# Fitting a helical minibinder to BID

The target is BH3-interacting domain death agonist (BID), a pro-apoptotic member of the Bcl-2 family, here from an even-toed ungulate.

Target sequence: VSNGASPQDERTTSLLVFSFLQSCPHSRCRRELEMLGHKLPVRAAHDDELQTDGNWCSHFRVEGATETDSETQEEVVRDIARQLAQIGDRMECSICPGLVAGLAAQFGNTSLSEEDRRRCLAAALQQLTQLYPADVDREKTLLLLTLLVAKKVADHSPAVLQDVFHTTVTFINQNLLAYVRNLVQNEMD

The starting minibinder has 66 residues: SLSPSERAILFSKAYAALSIMEHSGLYDEEAEELLDRMFEAAENGDAEEFEEALEELIELYRRKRQ

Folding the sequences together gives this model.
């Protein structure tokens, strides 16, 4: 409910982040991801059973629009997430281990409130925005770094996956919303 | 004077800045001094010194990107 983010934007970004985390090899968060997926407002995102949409997931759509358009957009988002995960896998060794360890320590610090821990992640990501080179495709790079930091923090401390997930979705919607919309639109064209 | 959560926020910013300077190849003696100032300020809860060092680091980074 930040400025500019619609309910559809929230669903899109949530699916993007979730699908990215789900697509990463060697995840230490599989159980936590399954639990998170049951709470998401998307159908079929966690369903390995493929032929379940003979009839629609009516709770997912409020307008009564056809499930074909909704399913197409969700599949586009999942495909983008898989592509980002492949790129991120090649970039993973570039992220400073100190950043990951520091953020994971903050997320595991029970002396901090949940909101304070989320603020720490957001502050780190905001600093990346200010300092990262803007020479080439800055928004794509920032999105990848944001997703990779989220993945590595969650892998380090799987118990905080839900907090990391929500913080990451909020950060993307506040800083990269237009970029995510363009990614999805371009892939649907 | 800063709360533990406010200090944690400063540490998180400092870790992000360190990561960028290391991966960008711009981590020299000048950058190291500024980052040390940022970490020390975060430990001491000195937000004014932290922001001053951070602004200097951002200016250093911008110069070296050119």
């Amino acid at each position: 409910v930040s400025n500019g983010a619609s309910p559809q934007d929230e669903r899109t970004t949530s699916l993007l982040v979730f699908s990215f985390l789900q697509s990463c090899p060697h995840s230490r968060c599989r159980r936590e991801l399954e639990m998170l997926g049951h709470k998401l407002p998307v159908r079929a995102a966690h369903d390995d059973e493929l032929q379940t949409d003979g009839n629609w997931c009516s709770h997912f759509r409020v307008e009564g629009a056809t499930e074909t358009d909704s399913e197409t957009q969700e599949e586009v988002v999942r495909d983008i997430a898989r592509q980002l995960a492949q790129i991120g896998d090649r970039m993973e060794c570039s992220i400073c281990p100190g950043l990951v360890a520091g953020l994971a320590a903050q997320f595991g610090n029970t002396s901090l409130s949940e909101e304070d821990r989320r603020r720490c992640l957001a502050a780190a990501l905001q600093q990346l925005t200010q300092l990262y080179p803007a020479d080439v495709d800055r928004e794509k790079t920032l999105l990848l770094l944001t997703l990779l930091v989220a993945k590595k923090v969650a892998d380090h401390s799987p118990a905080v996956l839900q907090d990391v997930f929500h913080t990451t979705v909020t950060f993307i919607n506040q800083n990269l919303l237009a970029y995510v919309r363009n990614l999805v639109q371009n892939e649907m064209d | 004077s800063l709360s533990p959560s406010e200090r944690a926020i400063l540490f998180s910013k400092a870790y992000a800045a360190l990561s960028i300077m290391e991966h960008s190849g711009l981590y020299d003696e000048e950058a190291e001094e500024l980052l040390d100032r940022m970490f020390e300020a975060a430990e001491n809860g000195d937000a004014e010194e932290f922001e001053e060092a951070l602004e200097e680091l951002i200016e250093l980074y911008r110069r070296k990107r050119q």

The site spans two largely helical stretches of the target, Cys93 to Gln106 and Asp116 to Leu131. Nonpolar residues such as Leu99, Ala124 and Leu128 lie alongside charged Asp116 and Arg119 and polar Gln127. The binder meets them with its first and third helices. Below, every replacement is in the binder, and residues numbered above 66 belong to the target.

All structures and outcomes described here are computed rather than measured.

## The first helix and its neighbors

Round 1 changes Ile9 to Tyr, Lys13 to Trp and Tyr15 to Leu, all in the first helix. Ile9 rests against the target's Arg119 and Cys120, Lys13 against Ala123, and Tyr15 against Gly98, Leu99 and Gly102. Predicted affinity following these replacements turns out much lower than at the start, and the variant cannot be placed reliably. The two new aromatic side chains may crowd the target helix.

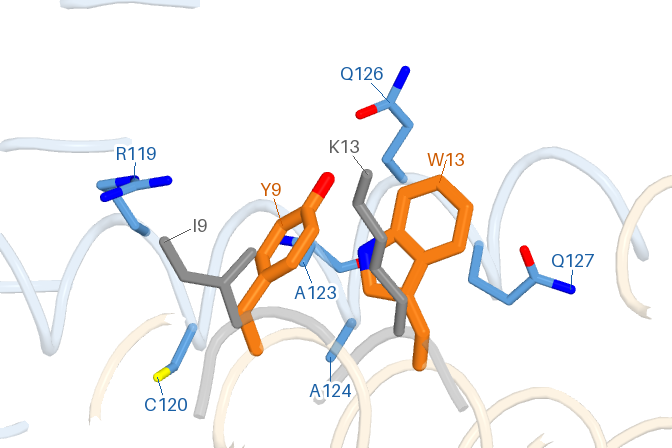
Lys13 to Trp and Ile9 to Tyr, with old side chains gray, new ones orange, and target residues, including Arg119 and Ala123, blue. These views use one predicted model apiece and draw its polar contacts as dashes; some don't hold up in repeat predictions, and the text doesn't count them.

Round 2 changes only Tyr15 to His, over the same glycine-rich patch. The variant's affinity is estimated to be close to that of the running best, still the starting design. His15 loses Gly102 but keeps Gly98 and Leu99 and hydrogen bonds to the Gly98 backbone, perhaps an even trade. Tyrosine stays.

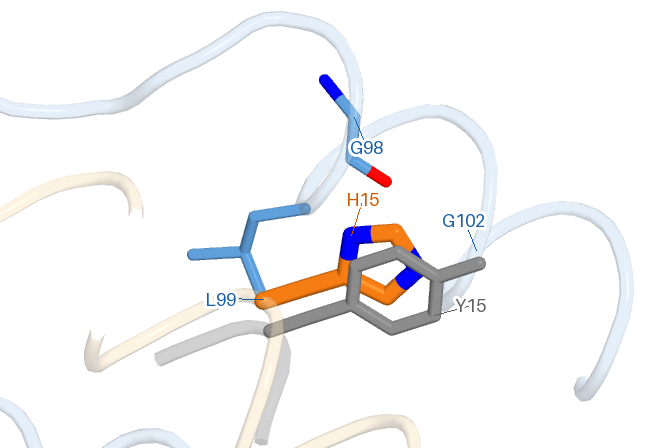
Tyr15 to His beside the target's Gly98, Leu99 and Gly102.

Round 3 changes Tyr61 to Glu in the third helix, where tyrosine touches the target's Leu131 and Pro133 and hydrogen bonds to the Leu131 backbone. If this replacement is made, the binder is expected to bind about equally well. Glu61 keeps only the packing against Leu131, suggesting that the ring and its hydrogen bond add little. The replacement is not kept.

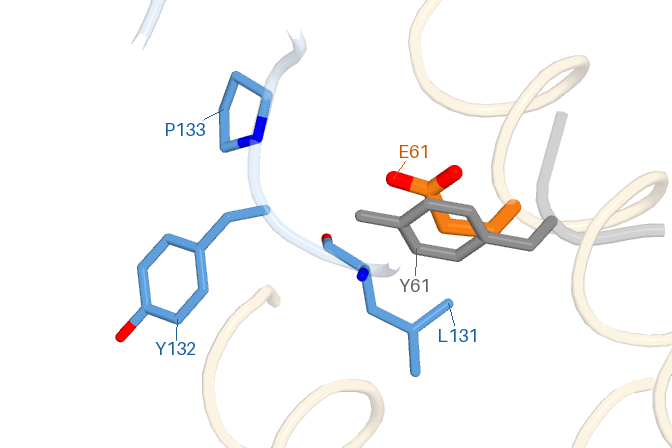
Tyr61 to Glu near the target's Leu131, Tyr132 and Pro133.

Round 4 changes Lys13 to Ser, Ala16 to Asn and His23 to Val. Lys13 meets the target's Ala123, Ala16 nestles among Ala124, Gln127 and Leu128, and His23 touches Ser94. Against the running best, the variant is predicted to bind far more weakly. No dependable complex emerges. Asparagine may be too large and polar for position 16, though its effect is not isolated.

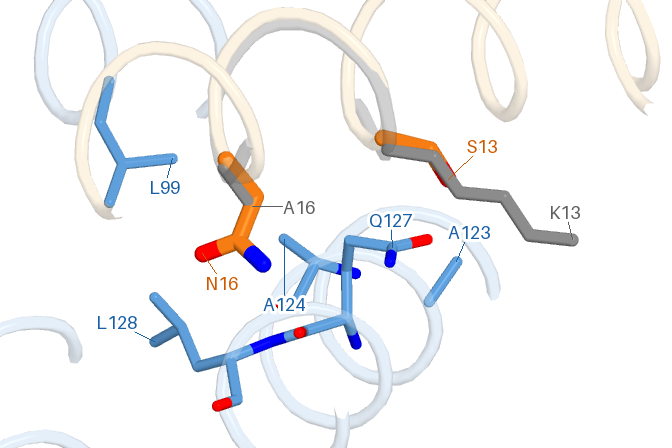
Ala16 to Asn and Lys13 to Ser, overlaid on the earlier pose near the target's Ala123, Ala124 and Leu128.

Round 5 changes Ser5 to Ala, early in the first helix and against the target's Asp116. Computed affinity following this replacement turns out higher, and the variant becomes the running best. Ala5 touches the same residue, so the contacts do not explain the gain. Alanine's greater tendency to form a helix may contribute.

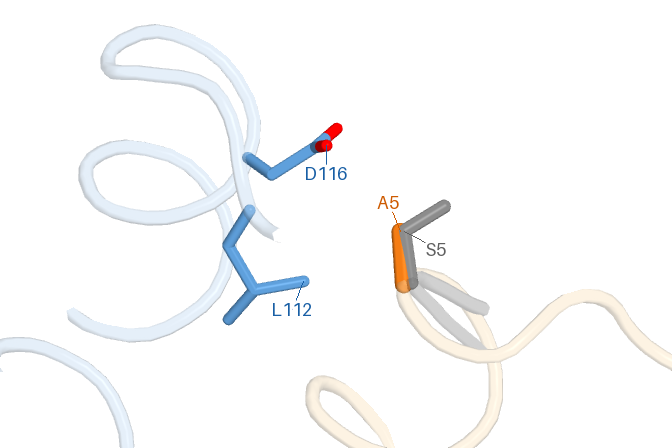
Ser5 to Ala beside the target's Leu112 and Asp116.

## The face opposite Asp116 to Leu131

Round 6 changes Ala16 to Leu, Ile20 to Gln and His23 to Ser. Ala16 sits by the target's Ala124, Gln127 and Leu128, Ile20 by Leu128 and Leu131, and His23 by Ser94. The variant's affinity is estimated to be far below that of the running best, and its placement is uncertain. Leucine could overfill the space at position 16, while glutamine brings a polar group to two target leucines.

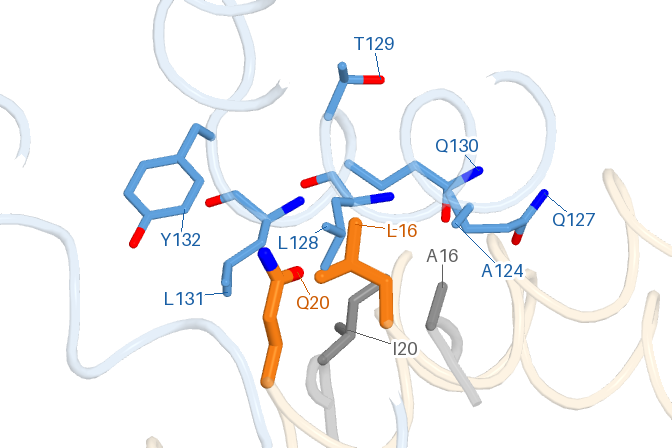
Ala16 to Leu and Ile20 to Gln, overlaid on the earlier pose near the target's Ala124, Leu128 and Leu131.

Round 7 changes Ala5 to Asn, Lys13 to Arg and Ala16 to Thr. The first two contact the target's Asp116 and Ala123 respectively, and Ala16 occupies its niche by Ala124. If these replacements are made, the binder is expected to bind much worse. No trustworthy pose results. Three different enlargements of Ala16 have now accompanied this result, which suggests a tight space, although none is tested alone.

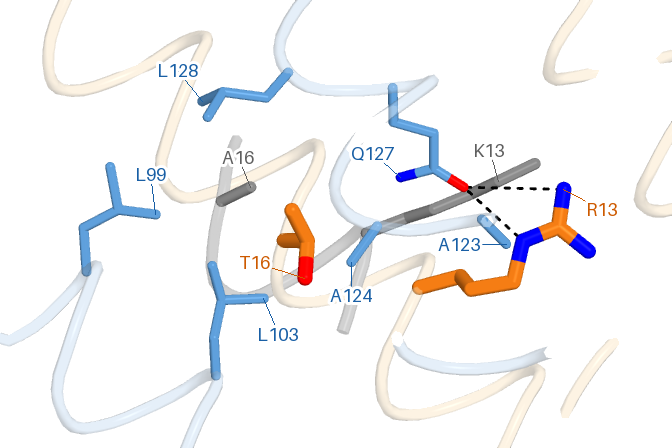
Ala16 to Thr and Lys13 to Arg near the target's Leu99, Ala123, Ala124 and Gln127.

Round 8 changes Ala5 to Gln, Tyr15 to Ser and Leu18 to Lys. In the running best, Ala5 touches the target's Asp116, Tyr15 covers Gly98 and Leu99, and Leu18 grazes Cys96. Of the two designs, the variant is predicted to bind more weakly. Gln5 adds Leu112 and the binder's Tyr61 picks up Pro133, but Ser15 keeps only Leu99 and Lys18 finds no lasting partner. Uncovering Gly98 and giving up Ala5 may outweigh the additions.

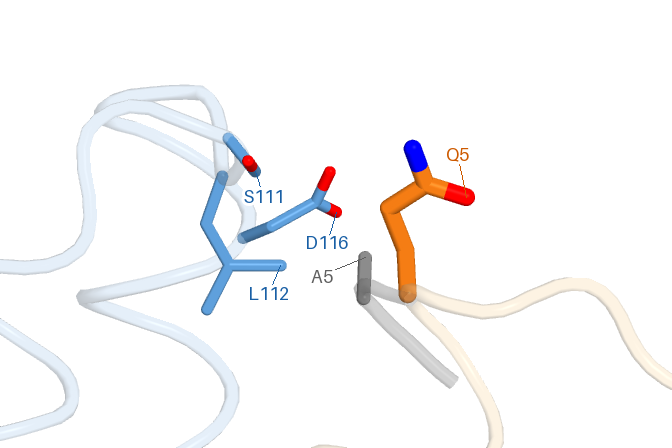
Ala5 to Gln near the target's Ser111, Leu112 and Asp116.

Round 9 changes Ala5 to Pro, Ile20 to Lys and His23 to Tyr. Their target partners are Asp116 for Ala5, Leu128 and Leu131 for Ile20, and Ser94 for His23. Modelled affinity following these replacements turns out lower. Pro5 adds Leu112, Tyr23 stays on Ser94, and Lys20 exchanges Leu128 for Tyr132. A plausible cost is putting a charge where isoleucine covered a nonpolar patch.

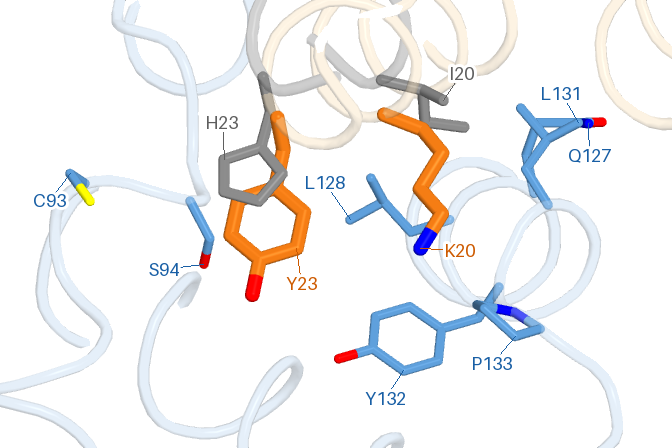
Ile20 to Lys and His23 to Tyr near the target's Ser94, Leu128, Leu131 and Tyr132.

Round 10 changes Ile9 to Arg, Glu22 to Asp and Leu54 to Phe. Ile9 lies on the target's Arg119 and Cys120, Glu22 brushes Cys96, and Leu54 reaches Gln127 from the third helix. The variant's affinity is estimated to be far lower than that of the running best. There is no reliable pose to inspect, but Arg9 might repel the target's Arg119.

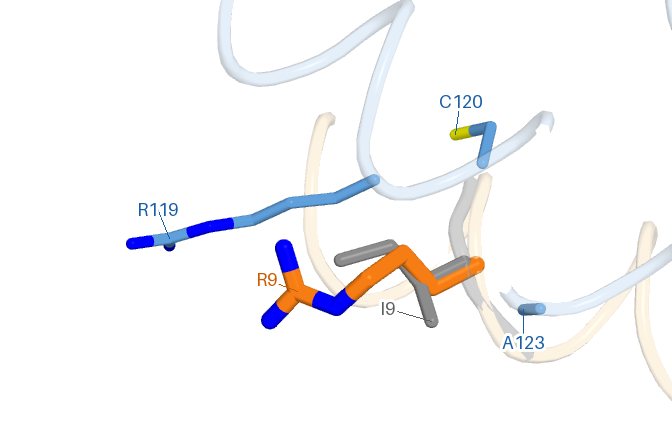
Ile9 to Arg beside the target's Arg119, Cys120 and Ala123.

Round 11 changes Ala8 to Thr and Ile9 to Phe. Ala8 touches the target's Gln106, and Ile9 again meets Arg119 and Cys120. With this pair, the binder is expected to bind much worse, and its position is unresolved. Tyrosine, arginine and phenylalanine at position 9 all accompany large losses, so bulk is a likelier shared cause than charge. The Ala5 design remains the running best.

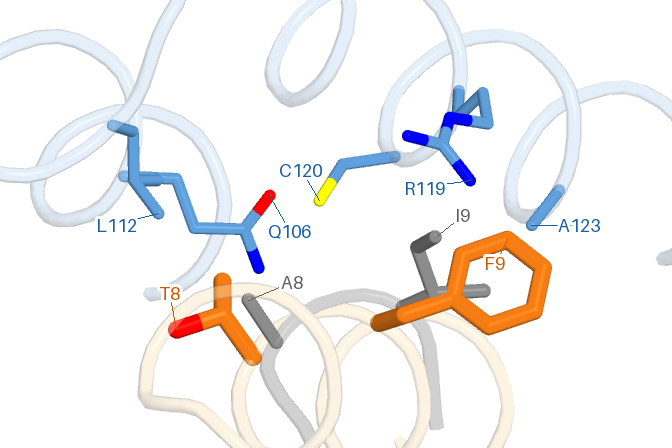
Ile9 to Phe and Ala8 to Thr near the target's Gln106, Arg119 and Cys120.

Round 12 changes Glu6 to Asp, Lys13 to Thr and Leu54 to Gln. Glu6, in the first helix, has no consistent target contact, while Lys13 touches Ala123 and Leu54 touches Gln127. Compared with the running best, the variant is predicted to bind more tightly, and all three replacements carry forward.

Asp6 forms a salt bridge with the target's Arg119. Thr13 and the binder's unchanged Ala17 now lie against Gln127, to which Gln54 hydrogen bonds. The shorter acid may hold its charge in a better place, and one glutamine amide is a natural partner for another, but the gain cannot be assigned to any one replacement.

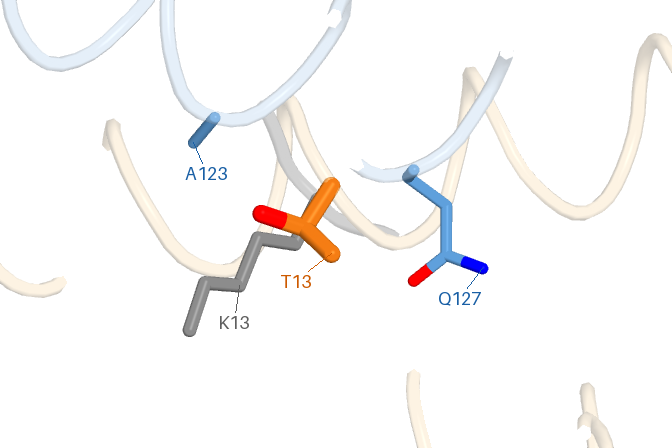
Lys13 to Thr beside the target's Ala123 and Gln127.

Round 13 changes Ile9 to Val and Leu26 to Tyr. Ile9 contacts the target's Arg119 and Cys120, whereas Leu26 lies in a loop without a regular target partner. Predicted affinity following these replacements turns out higher, and both are kept. Val9 retains the same partners and Tyr26 gains none, leaving the improvement unexplained by contacts. Valine, one carbon smaller, may fit more easily where larger residues seem unwelcome.

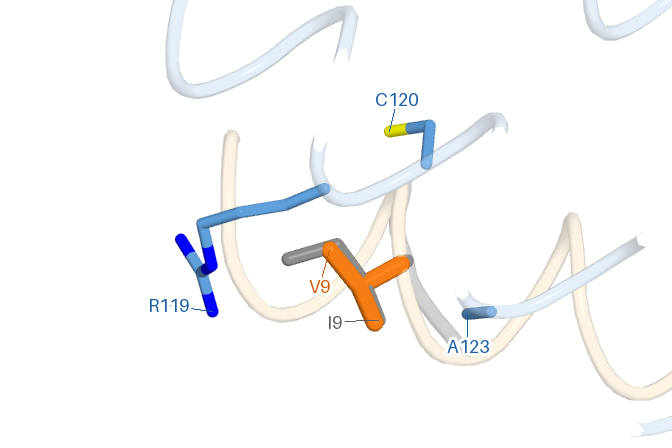
Ile9 to Val beside the target's Arg119, Cys120 and Ala123.

## Between the target's two helical stretches

Round 14 changes His23 to Phe in the first helix, and Glu55 to Arg and Ile58 to Met in the third. His23 now touches the target's Cys93 and Ser94 and hydrogen bonds to the Cys93 backbone. Glu55 has no stable target contact, and Ile58 only skims Gln127, Gln130 and Leu131. The variant's affinity is estimated to be higher than that of the running best, which it replaces.

Phe23 gives up the hydrogen bond but spans Cys93, Ser94 and Leu131. Met58 settles against Gln130, and Arg55 stays unengaged. Elsewhere, the binder's Ile20 exchanges Tyr132 for Gln127, and Tyr61 loses its hydrogen bond to Leu131. Broader packing by phenylalanine and flexible methionine may more than repay the lost bonds.

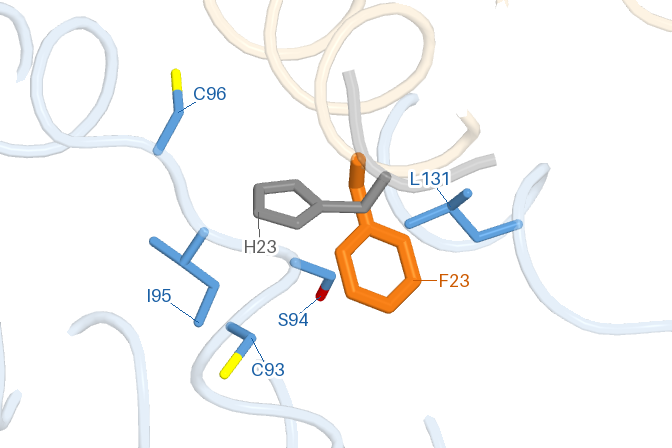
His23 to Phe near the target's Cys93, Ser94 and Leu131.

Round 15 changes Ser12 to Ala and Tyr61 to Phe, removing a hydroxyl from each. Ser12 touches the target's Cys120, and Tyr61 touches Leu131. If both replacements are made, the binder is expected to bind much worse. Ala12 still meets Cys120, Phe61 loses its hold on the target, and the binder's Met58 adds Gln127. These shifts hardly explain so large a loss. Because position 61 tolerates glutamate in round 3, suspicion falls on the Ser12 hydroxyl, though that comparison involves an earlier design.

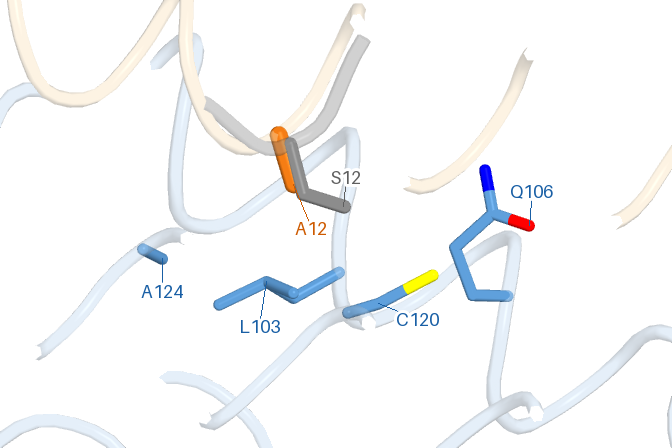
Ser12 to Ala among the target's Leu103, Gln106, Cys120 and Ala124.

Round 16 changes Asp6 to Glu and Phe23 to Lys. Asp6 pairs with the target's Arg119, and Phe23 contacts Cys93, Ser94 and Leu131. Set against the running best, the variant is predicted to bind far more weakly. Glu6 loses the salt bridge despite carrying the same charge. Lys23 keeps Cys93 and Ser94 and hydrogen bonds to the Cys93 backbone, but misses Leu131. Both lost interactions probably matter, in unknown proportions.

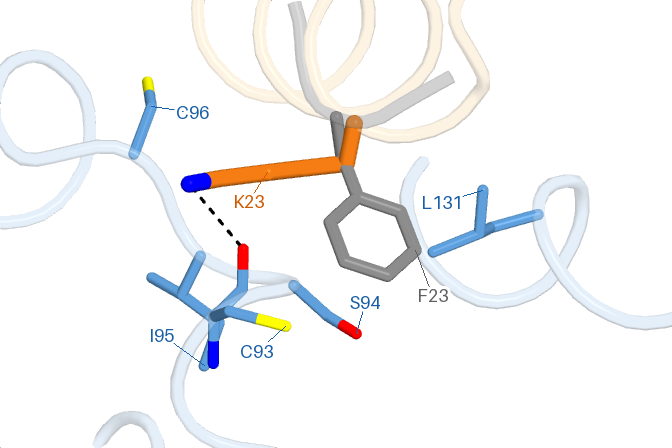
Phe23 to Lys near the target's Cys93, Ser94 and Leu131.

Round 17 changes Tyr15 to Met, where the ring covers the target's Gly98, Leu99 and Gly102. Computed affinity following this replacement turns out essentially unchanged, and tyrosine stays. Met15 keeps Gly98 and Leu99, while the binder's Ser19 gains a hydrogen bond to the target's Ser94 backbone. As with histidine, reaching Gly102 appears dispensable.

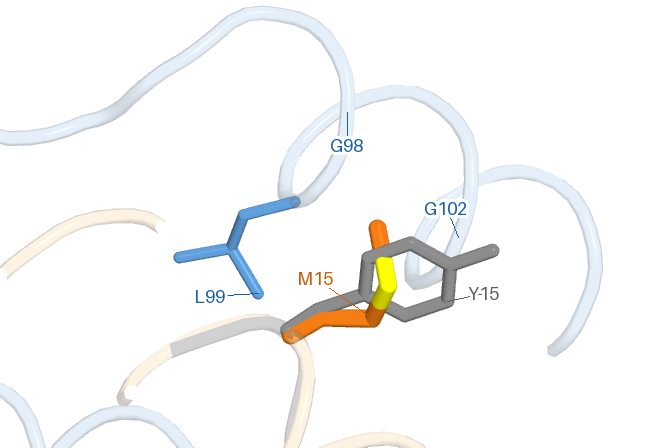
Tyr15 to Met beside the target's Gly98, Leu99 and Gly102.

## The interface as a whole

The overall best design comes from round 14 and includes the replacements of rounds 5, 12 and 13. It is predicted to bind far better than the starting design.

Final sequence: SLSPADRAVLFSTAYAALSIMEFSGYYDEEAEELLDRMFEAAENGDAEEFEEAQRELMELYRRKRQ

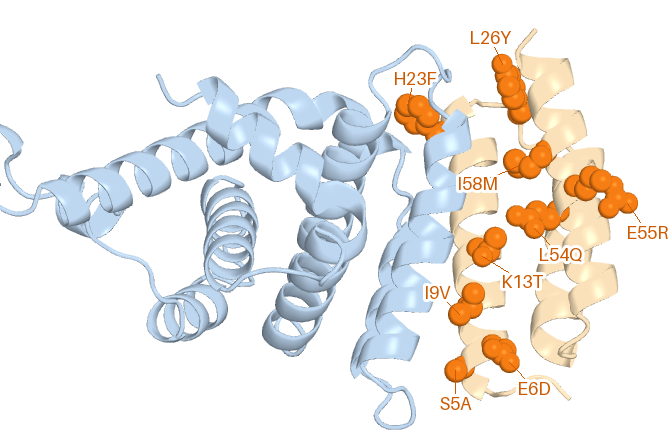
The final complex, with the target pale blue, the binder pale orange and side chains that differ from the start as orange spheres.

The predictions favor a first helix with small side chains along the target's Asp116 to Leu128: Ala5, Val9, Ser12, Thr13 and Ala16. Farther along, they favor larger nonpolar residues, with Ile20 against Leu128 and Leu131 and Phe23 reaching from Cys93 to Leu131. Polar partners complete the modelled fit: Asp6 pairs with Arg119, Gln54 hydrogen bonds to Gln127, and Ser19, never varied, hydrogen bonds to the Cys96 backbone. Met58 adds packing against Gln130. Binder position 15 accepts tyrosine, histidine or methionine, and position 61 tolerates glutamate in the starting design.

The predictions disfavor bulk at binder positions 9 and 16, polar or charged residues at 20, Glu6 combined with Lys23, and removing the hydroxyls of Ser12 and Tyr61 together. Most of these preferences are inferred from grouped replacements, and they are best supported where several different variants agree, as at positions 9 and 16.